The surface covered by the starting antibody Fv comprised short strands and neighbouring loops of small ribosomal subunit protein uS17, from an unclassified member of the Planctomycetota. All structures and binding effects described here came from computation rather than experiment.

Target sequence: MEAKAQATETARNSRRSAQGTVTSAGMNKSIGVRVERVVKHPKYNKYIRRHSKFIVHDEENAANVGDIVDIAECRPLSKTKRWRLLSVVKTAVDDGGAL

Starting Fv: VH: EVQLVESGGGLVQPGGSLRLSCAASGFSIESYGIHWVRQAPGKGLEWVARILAFFDDTRYADSVKGRFTISADTSKNTAYLQMNSLRAEDTAVYYCAKLPPGYPSGAFAVWGQGTLVTVSS VL: DIQMTQSPSSLSASVGDRVTITCRASQDISDYGRNYLAWYQQKPGKAPKLLIYWASNLQSGVPSRFSGSGSGTDFTLTISSLQPEDFATYYCQQSLSEPYTFGQGTKVEIK

A model of the two together, with the target as the first chain:
């Protein structure tokens, strides 16, 4: 499942939010998230796909590879973690097993 | 089909070196970490090391720190355990193992068949 | 490091028996209500096979006669009606913190 991101910066809160797909796990309280966004080229009236990867803090180990998640910028929690998990929007479908 | 296949085991003298390989198929080692767990003959299981390639993070058991180095080549979907300064107590079957997709730590759903390392004079 | 202690070290049982194996952690292995405890079965010459994760969740493809219970520091694996293929060595393992550690094993033998 691929999620499209909406990242908006507000005047009162410089922290951004986004939606993405969890692509990596296995580190306690951390997930890898891919955020894809579609942007309109200002000159040529066509849409271009862009993507970014983030290391995201997941305090409760709530998210799994394949989940769609909302994330937000936060104060740096470590050298590479500037994002945290807000919520799991849609869970990945699996057979209930650990593969 | 998710599989792990170890190779590189053998007989080596104390102080020697070996490199073990763990070839993965059916999943990307960048999405899931690779762990090494060993079992001395007639003994229980001991976690040895792991690599989480996406996070650029490695960890080692105290018994092997400074002697073993874990690495990964994500283009070959293969992890490696370089074992230096081997000792008799390193004699074991070495398994590589993988976490389940919904389990961020520690429970190993997929194991390789194991590769035997024997350290003796 | 978290030490894991299993009891008993071995047991003898007959087909059809209810078998109970216990595992004690040297400290609480829960976080946010989840118990980081797994159970494995191992037969000679083969890799361990995951039976139970998060203390009580049955791994896909594992027969329902296997169940796990417990929380905090005390955990139990139960086989409700032992089958011939269940004679093996069983290990518990904590996954709360690295280094991950295993119990010493419980060998289940035919009586």
């Amino acid at each position: 499942m691929e999620a499209k991101a909406q990242a908006t910066e507000t005047a009162r809160n410089s922290r951004r939010s986004a939606q993405g797909t969890v692509t990596s796990a296995g580190m306690n309280k951390s997930i890898g998230v891919r955020v894809e966004r579609v942007v309109k080229h200002p000159k040529y009236n066509k849409y271009i796909r862009r993507h970014s990867k983030f290391i995201v803090h997941d305090e409760e180990n709530a998210a799994n590879v394949g989940d769609i998640v909302d994330i937000a910028e936060c104060r740096p929690l470590s050298k590479t973690k500037r994002w945290r998990l807000l919520s799991v929007v849609k869970t990945a479908v699996d057979d209930g097993g650990a593969l | 089909e998710v599989q792990l296949v170890e190779s590189g085991g053998g007989l080596v003298q104390p102080g020697g070196s070996l490199r073990l390989s763990c070839a993965a198929s059916g999943f990307s080692i960048e999405s899931y970490g690779i762990h090494w767990v060993r079992q001395a003959p007639g003994k229980g299981l001991e976690w040895v090391a792991r690599i989480l390639a996406f996070f650029d993070d490695t960890r080692y058991a105290d018994s092997v720190k400074g002697r073993f180095t874990i690495s990964a080549d994500t283009s070959k979907n293969t992890a490696y355990l370089q074992m230096n300064s081997l000792r008799a107590e390193d004699t074991a079957v070495y398994y590589c193992a993988k976490l389940p997709p919904g389990y961020p730590s520690g429970a190993f759903a997929v194991w390789g068949q194991g590769t035997l390392v024997t350290v003796s004079s | 490091d978290i030490q894991m202690t299993q009891s008993p070290s071995s047991l003898s049982a007959s087909v059809g028996d209810r078998v109970t194996i216990t595992c004690r952690a040297s400290q609480d292995i829960s976080d946010y209500g989840r118990n980081y405890l797994a159970w494995y079965q191992q037969k000679p010459g083969k890799a361990p096979k995951l039976l139970i994760y998060w203390a009580s969740n049955l791994q896909s493809g594992v027969p329902s006669r296997f169940s796990g219970s417990g929380s905090g520091t005390d955990f139990t694996l139960t086989i409700s009606s032992l089958q011939p293929e269940d004679f093996a060595t069983y290990y518990c393992q904590q996954s709360l913190s690295e280094p991950y550690t295993f119990g010493q094993g419980t060998k289940v033998e035919i009586k």

Residues were numbered sequentially along each chain. The heavy chain lay across target Thr23 to Met27 and reached Ile55, Val65 and the terminal Leu99, while light-chain CDR-L1 met target Lys29 and Glu59 to Asn61. Each design was compared with its parent, the best design up to that point.

## Design 1: two CDR-H3 glycines

With heavy-chain Gly102Asn and Gly106Phe, predicted binding was stronger. Gly102 had only grazed target Asn64, whereas Asn102 packed against target Val93 and hydrogen-bonded to the Ala98 backbone. Position 106, previously without a steady contact, now covered target Gly26, Met27, Asn28 and Asn61. Both side chains plausibly filled unused space, and this design became the parent.

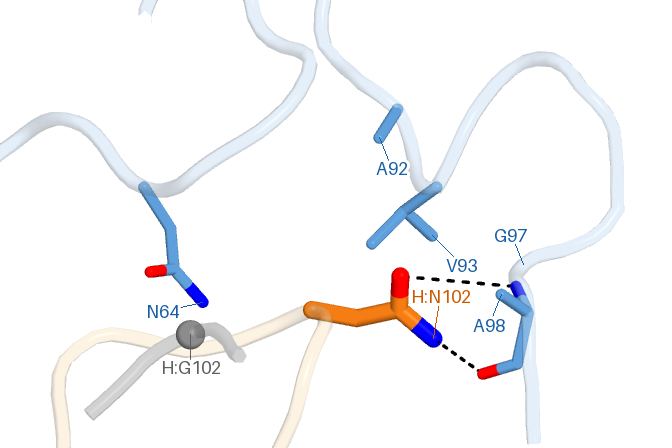
Heavy-chain Gly102Asn near target Asn64, Val93 and Ala98, with the old side chain gray, the new one orange and target residues blue. Each close-up shows one of several predicted models, with close polar atoms joined by dashes; some don't hold up in repeat predictions, and the text doesn't count them.

## Design 2: serine in CDR-H1

Heavy-chain Ser31Thr left the ranking about the same. Threonine lost serine's hydrogen bond to the target Thr23 backbone but retained the backbone pairing with Ala25 and packing on Val65. The lost bond appeared dispensable, and the parent was kept.

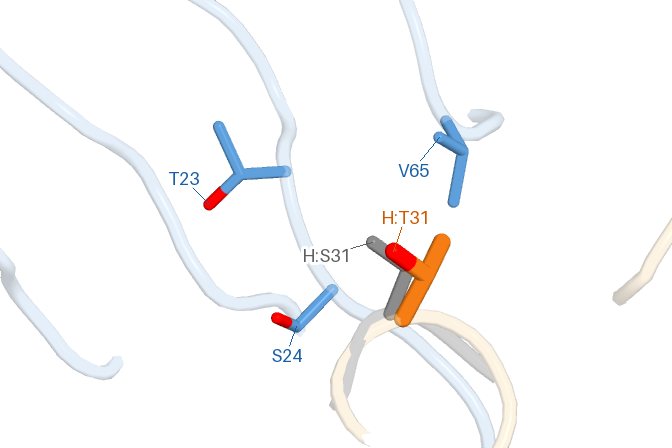
Heavy-chain Ser31Thr beside target Thr23, Ser24 and Val65.

## Design 3: glutamate in CDR-H1

Predicted binding was essentially unchanged by heavy-chain Glu30Tyr. A hydrogen bond to target Lys53 replaced one from the binder backbone to target Ser24, apparently an even exchange. The substitution was not adopted.

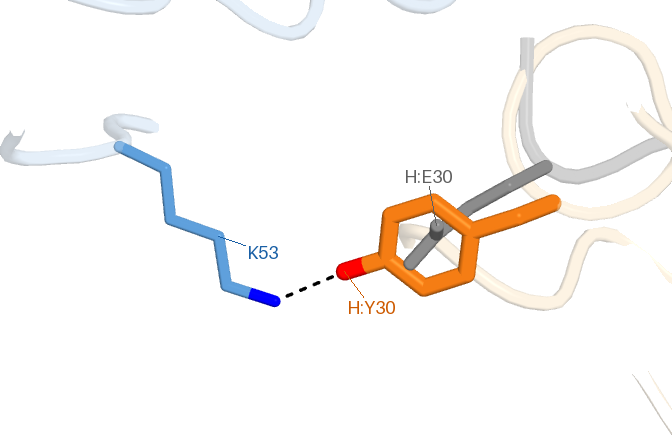
Heavy-chain Glu30Tyr beside target Lys53.

## Design 4: CDR-H1 and CDR-L1

Heavy-chain Tyr32Val with light-chain Asp31Trp and Tyr36His ranked far worse, and no reliable pose emerged. In the parent, these positions had respectively packed on target Val65, formed a salt bridge with Lys29 and hydrogen-bonded to Asn61. Tryptophan could not supply that charge pairing, although no single substitution could be blamed.

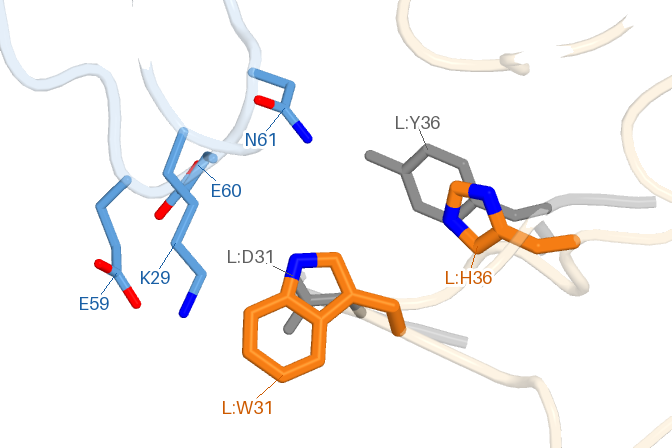
Light-chain Asp31Trp and Tyr36His with target Lys29, Glu59, Glu60 and Asn61.

## Design 5: CDR-H1 and CDR-H3

Heavy-chain Tyr32Thr and Leu99Ile made little difference to predicted binding. Thr32 gave up target Val65 and only brushed Ala25 and Gly26, while Ile99 loosened its contact with Gly26. Heavy-chain Ser31 lost its bond to target Thr23. In possible compensation, heavy-chain Pro101 engaged target Val65, and heavy-chain Lys98 bonded to the target Leu99 backbone. The parent stood.

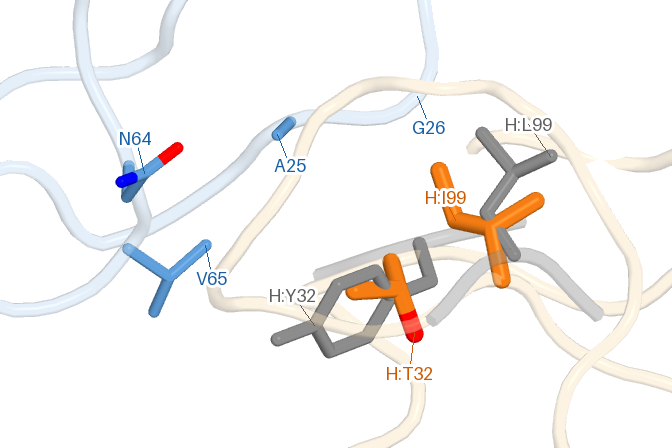
Heavy-chain Tyr32Thr and Leu99Ile near target Ala25, Gly26, Asn64 and Val65.

## Design 6: CDR-H2, CDR-H3 and CDR-L1

The combination of heavy-chain Phe55Ile and Asn102Gly with light-chain Tyr32Asn ranked much worse and could not be placed confidently. Phe55 had covered target Ser24, Ala25, Met27, Ser30, Ile31 and Ile55, and light-chain Tyr32 had lain against target Glu59 and Glu60, hydrogen-bonding to the former. Smaller residues probably could not span these surfaces, and glycine also removed the side chain that had reached target Val93.

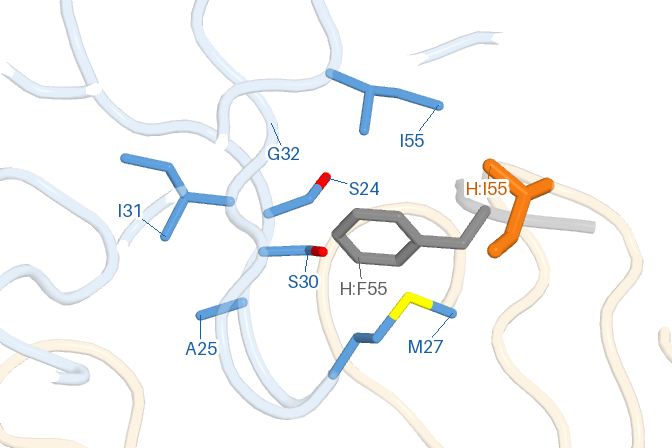
Heavy-chain Phe55Ile, laid onto the parent's pose, with target Met27, Ile31 and Ile55.

## Design 7: heavy-chain position 101

Heavy-chain Pro101Leu alone ranked far worse, leaving the pose uncertain. This CDR-H3 proline had packed on target Leu99 and hydrogen-bonded through its backbone to target Asn64. Since leucine is also nonpolar, proline's compact shape or its restraint of the loop was probably what mattered.

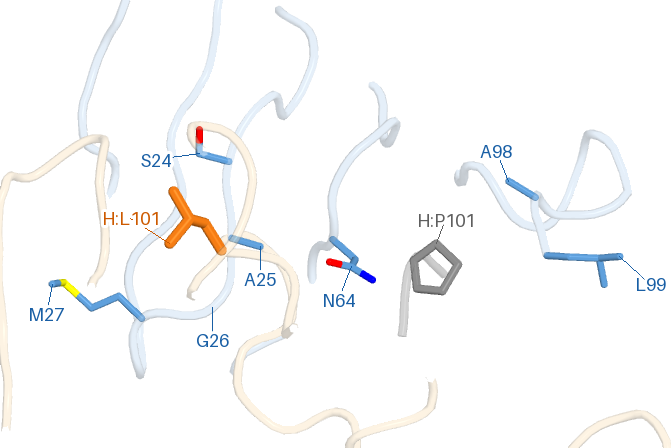
Heavy-chain Pro101Leu, laid onto the parent's pose, near target Asn64, Ala98 and Leu99.

## Design 8: CDR-H1, CDR-H3 and CDR-L1

After heavy-chain Ser31Gln and Pro104Leu and light-chain Tyr36His, the modelled interface deteriorated sharply. Gln31 lost the bond to target Thr23, as threonine had done harmlessly, and Leu104 still packed on target Asn61. The shorter His36 no longer reached Asn61, making it a plausible but unproven cause.

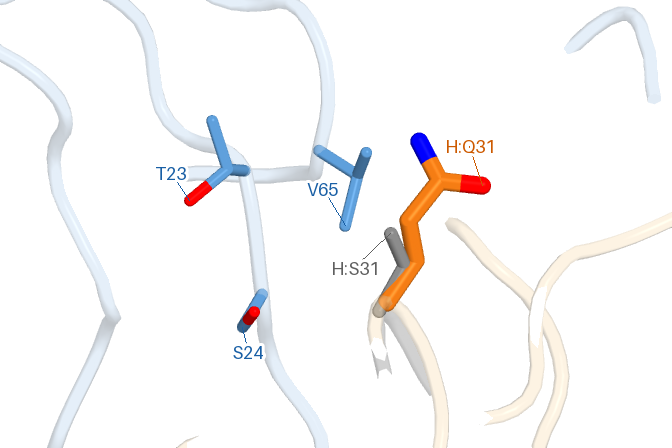
Heavy-chain Ser31Gln beside target Thr23, Ser24 and Val65.

## Design 9: three aromatic positions

Predicted binding was much weaker with heavy-chain Phe55Tyr and Phe106Val and light-chain Tyr32Thr. Tyr55 hydrogen-bonded to the target Ser30 backbone but left Ala25 and Ile31. Val106 traded the phenylalanine's broad footprint for target Ala98, and light-chain Thr32 made no steady contact. The pose shifted, and CDR-H1 lost contacts with target Ser24, Ala25 and Val65. New bonds, including a salt bridge from heavy-chain Glu30 to target Arg34, evidently did not compensate.

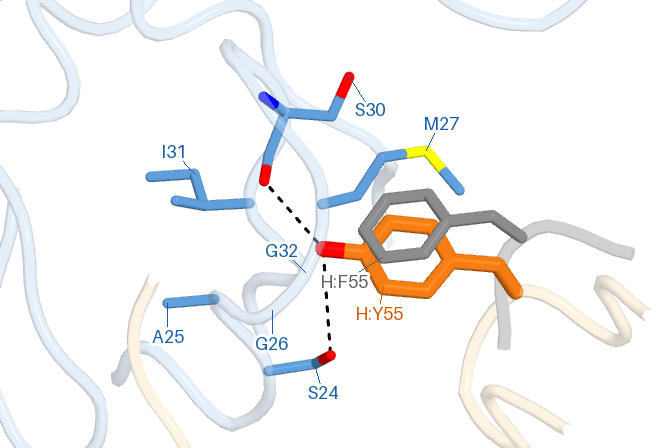
Heavy-chain Phe55Tyr among target Ser24, Met27, Ser30 and Ile31.

## Design 10: CDR-H1 and CDR-L1

Heavy-chain Glu30Asp with light-chain Tyr36Trp ranked worse. Asp30 preserved the backbone-mediated bond to target Ser24, whereas Trp36 packed on target Asn61 instead of hydrogen-bonding to it. This suggested that the tyrosine hydroxyl served the target amide better than ring bulk did.

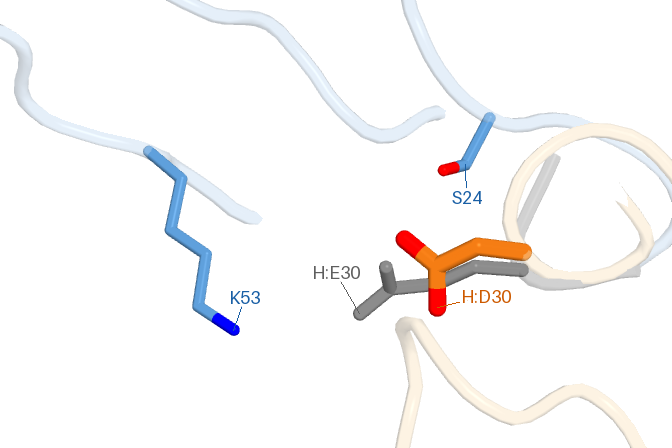
Heavy-chain Glu30Asp near target Ser24 and Lys53.

## Design 11: CDR-H1 and CDR-H2

Heavy-chain Ser31Gln and Phe55Lys ranked far below the parent, without a dependable pose. Gln31 had kept its contacts with target Ala25 and Val65 in design 8. Suspicion therefore fell more on lysine, whose charge seemed ill suited to the greasy patch of target Met27, Ile31 and Ile55.

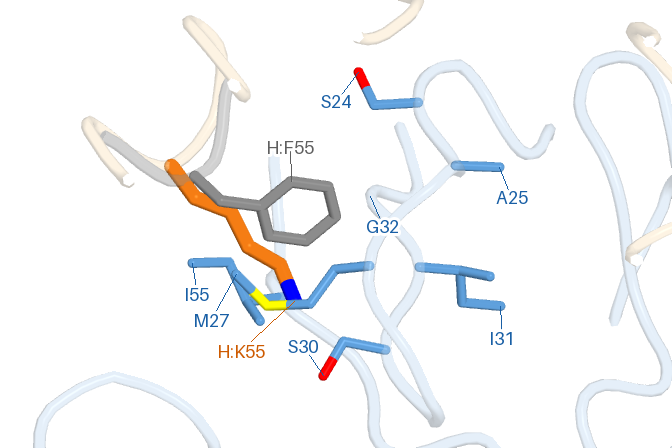
Heavy-chain Phe55Lys, laid onto the parent's pose, with target Met27, Ile31 and Ile55.

## Design 12: heavy-chain positions 102 and 106

Heavy-chain Asn102Gly and Phe106Leu weakened predicted binding. Glycine relinquished target Val93 and Ala98, while leucine held target Gly26 and Asn28 but not Met27 or Asn61. Heavy-chain Glu30 gained a salt bridge to target Lys53, which apparently could not offset the reduced CDR-H3 coverage.

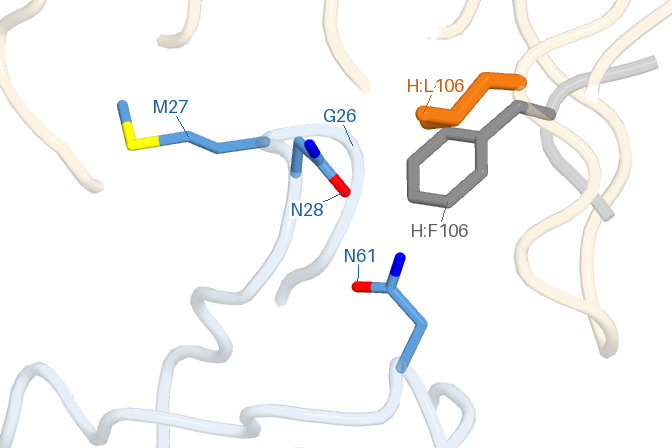
Heavy-chain Phe106Leu with target Gly26, Met27, Asn28 and Asn61.

## Design 13: CDR-H3 and CDR-L1

Pairing heavy-chain Asn102Met with light-chain Arg34Tyr ranked far worse and produced no trustworthy pose. Methionine lacked the amide of Asn102, which had bonded to the target Ala98 backbone, while Arg34 had no steady target contact in the parent. The contacts did not explain so large a decline.

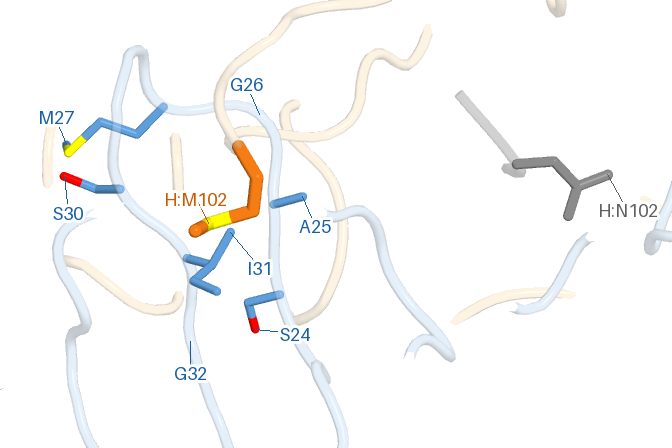
Heavy-chain Asn102Met, laid onto the parent's pose, with target Ser24 to Met27 and Ser30 to Gly32.

## Design 14: heavy-chain position 104

With heavy-chain Pro104Arg, the modelled interface improved. This CDR-H3 proline had merely packed on target Asn61. Arginine formed a salt bridge with target Asp58 and hydrogen-bonded to Asn61 and to the backbones of Ala25, Met27, Ser30 and Ala63. Its long, positively charged side chain seemed well matched to a pocket of oxygen acceptors. Heavy-chain Ser31 also gained a bond to target Ser24, although heavy-chain Phe106 left target Gly26. This design became the parent.

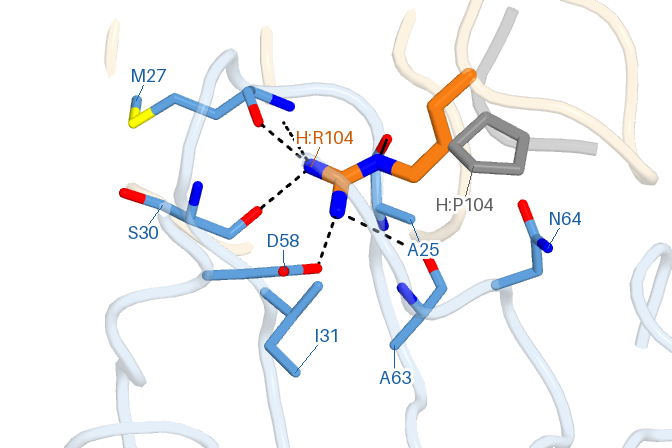
Heavy-chain Pro104Arg among target Ala25, Met27, Ser30, Asp58 and Ala63.

## Design 15: all three heavy-chain loops

Heavy-chain Tyr32Leu, Phe54Trp and Ala109Arg together ranked better. Leu32 maintained packing on target Val65. Trp54 kept target Ser24, Gly32 and Lys53, extended to Ile55 and hydrogen-bonded to Thr23, a bond that phenylalanine's ring could not offer. Unlike alanine, Arg109 reached target Leu99, which heavy-chain Val2 and Lys98 now also engaged. Credit could not be apportioned, and all three substitutions were carried forward.

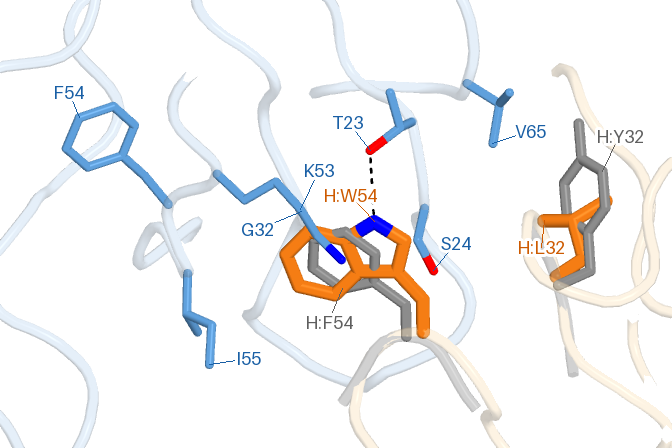
Heavy-chain Phe54Trp and Tyr32Leu with target Thr23, Lys53, Ile55 and Val65.

## Design 16: CDR-H2 and CDR-H3

Predicted binding was weaker after heavy-chain Leu52Pro, Phe55Tyr and Asn102Asp. Pro52 kept target Met27 but lost Gly26, and Tyr55 withdrew from target Ser24, Ser30 and Ile31. Asn102 had bonded through its backbone to target Asn64 and packed on Gly96, whereas Asp102 only skimmed Asn64. Packing on target Leu99 also thinned, and these losses probably outweighed a new contact between heavy-chain Trp54 and target Phe54.

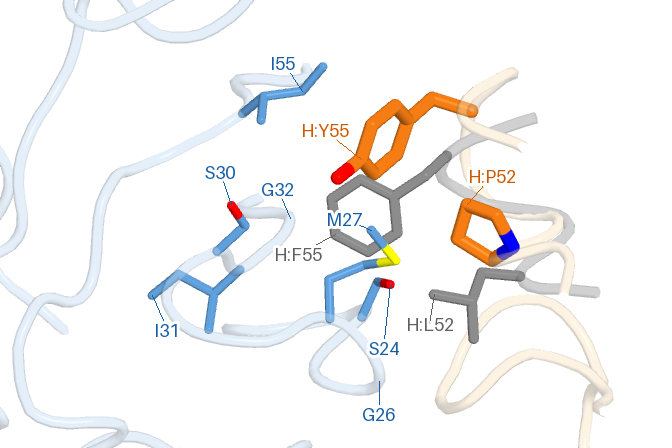
Heavy-chain Phe55Tyr and Leu52Pro near target Gly26, Met27, Ile31 and Ile55.

## Design 17: CDR-H3 and CDR-L1

Heavy-chain Leu99Asp with light-chain Tyr32Phe made the modelled interface deteriorate markedly. Asp99 largely lost target Gly26, and heavy-chain Lys98 lost its bond to target Leu99. Phe32 still packed on target Glu59 and Glu60 but had no hydroxyl to bond with Glu59. Either that loss or a charge in a packing position could have been responsible.

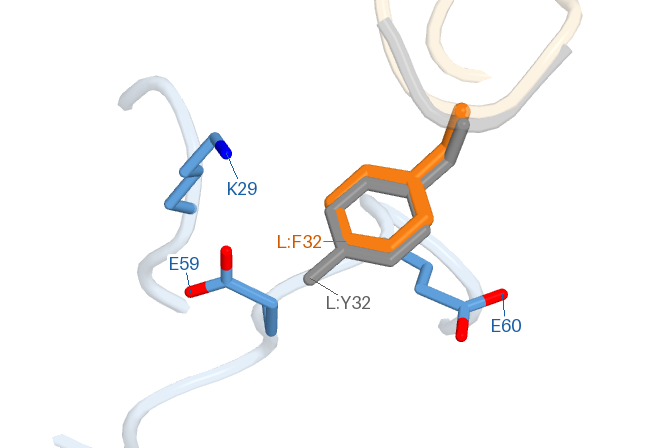
Light-chain Tyr32Phe with target Lys29, Glu59 and Glu60.

## What the predictions favored

Design 15 was the best overall, ranking far better than the start, with a confidently predicted interface. It carried heavy-chain Tyr32Leu, Phe54Trp, Gly102Asn, Pro104Arg, Gly106Phe and Ala109Arg.

Final Fv: VH: EVQLVESGGGLVQPGGSLRLSCAASGFSIESLGIHWVRQAPGKGLEWVARILAWFDDTRYADSVKGRFTISADTSKNTAYLQMNSLRAEDTAVYYCAKLPPNYRSFAFRVWGQGTLVTVSS VL: DIQMTQSPSSLSASVGDRVTITCRASQDISDYGRNYLAWYQQKPGKAPKLLIYWASNLQSGVPSRFSGSGSGTDFTLTISSLQPEDFATYYCQQSLSEPYTFGQGTKVEIK

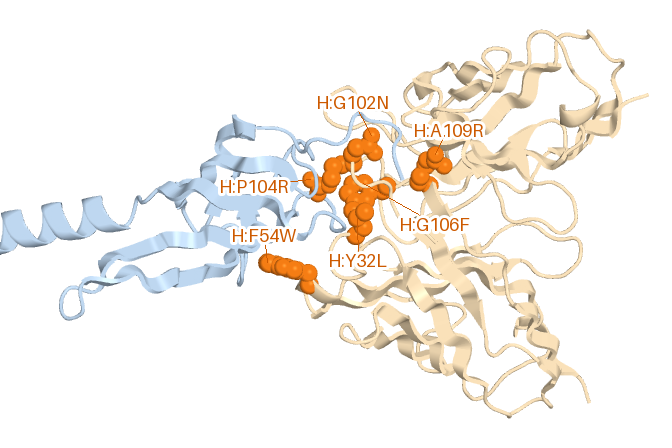
The final complex, with the target pale blue, the binder pale orange and side chains that differ from the start as orange spheres.

The predictions most directly favored two heavy-chain CDR-H3 residues: Arg104, reaching target Asp58 and nearby backbone oxygens, and Pro101, beside target Leu99. Combined substitutions further supported broad aromatic rings at heavy-chain 54, 55 and 106, over the target surface around Ser24, Met27 and Ile55, together with asparagine at heavy-chain 102. On the light chain, they favored Tyr32 and Tyr36 as hydrogen-bond partners for target Glu59 and Asn61 and, more tentatively, Asp31 opposite target Lys29.

Heavy-chain positions 30 to 32 tolerated some variation. The changes to avoid, judging mostly from combinations, were replacing heavy-chain Pro101 or Phe55, shrinking heavy-chain Phe106, removing the light-chain tyrosine hydroxyls, and putting charge at heavy-chain 55 or 99, where the modelled interface relied on nonpolar packing.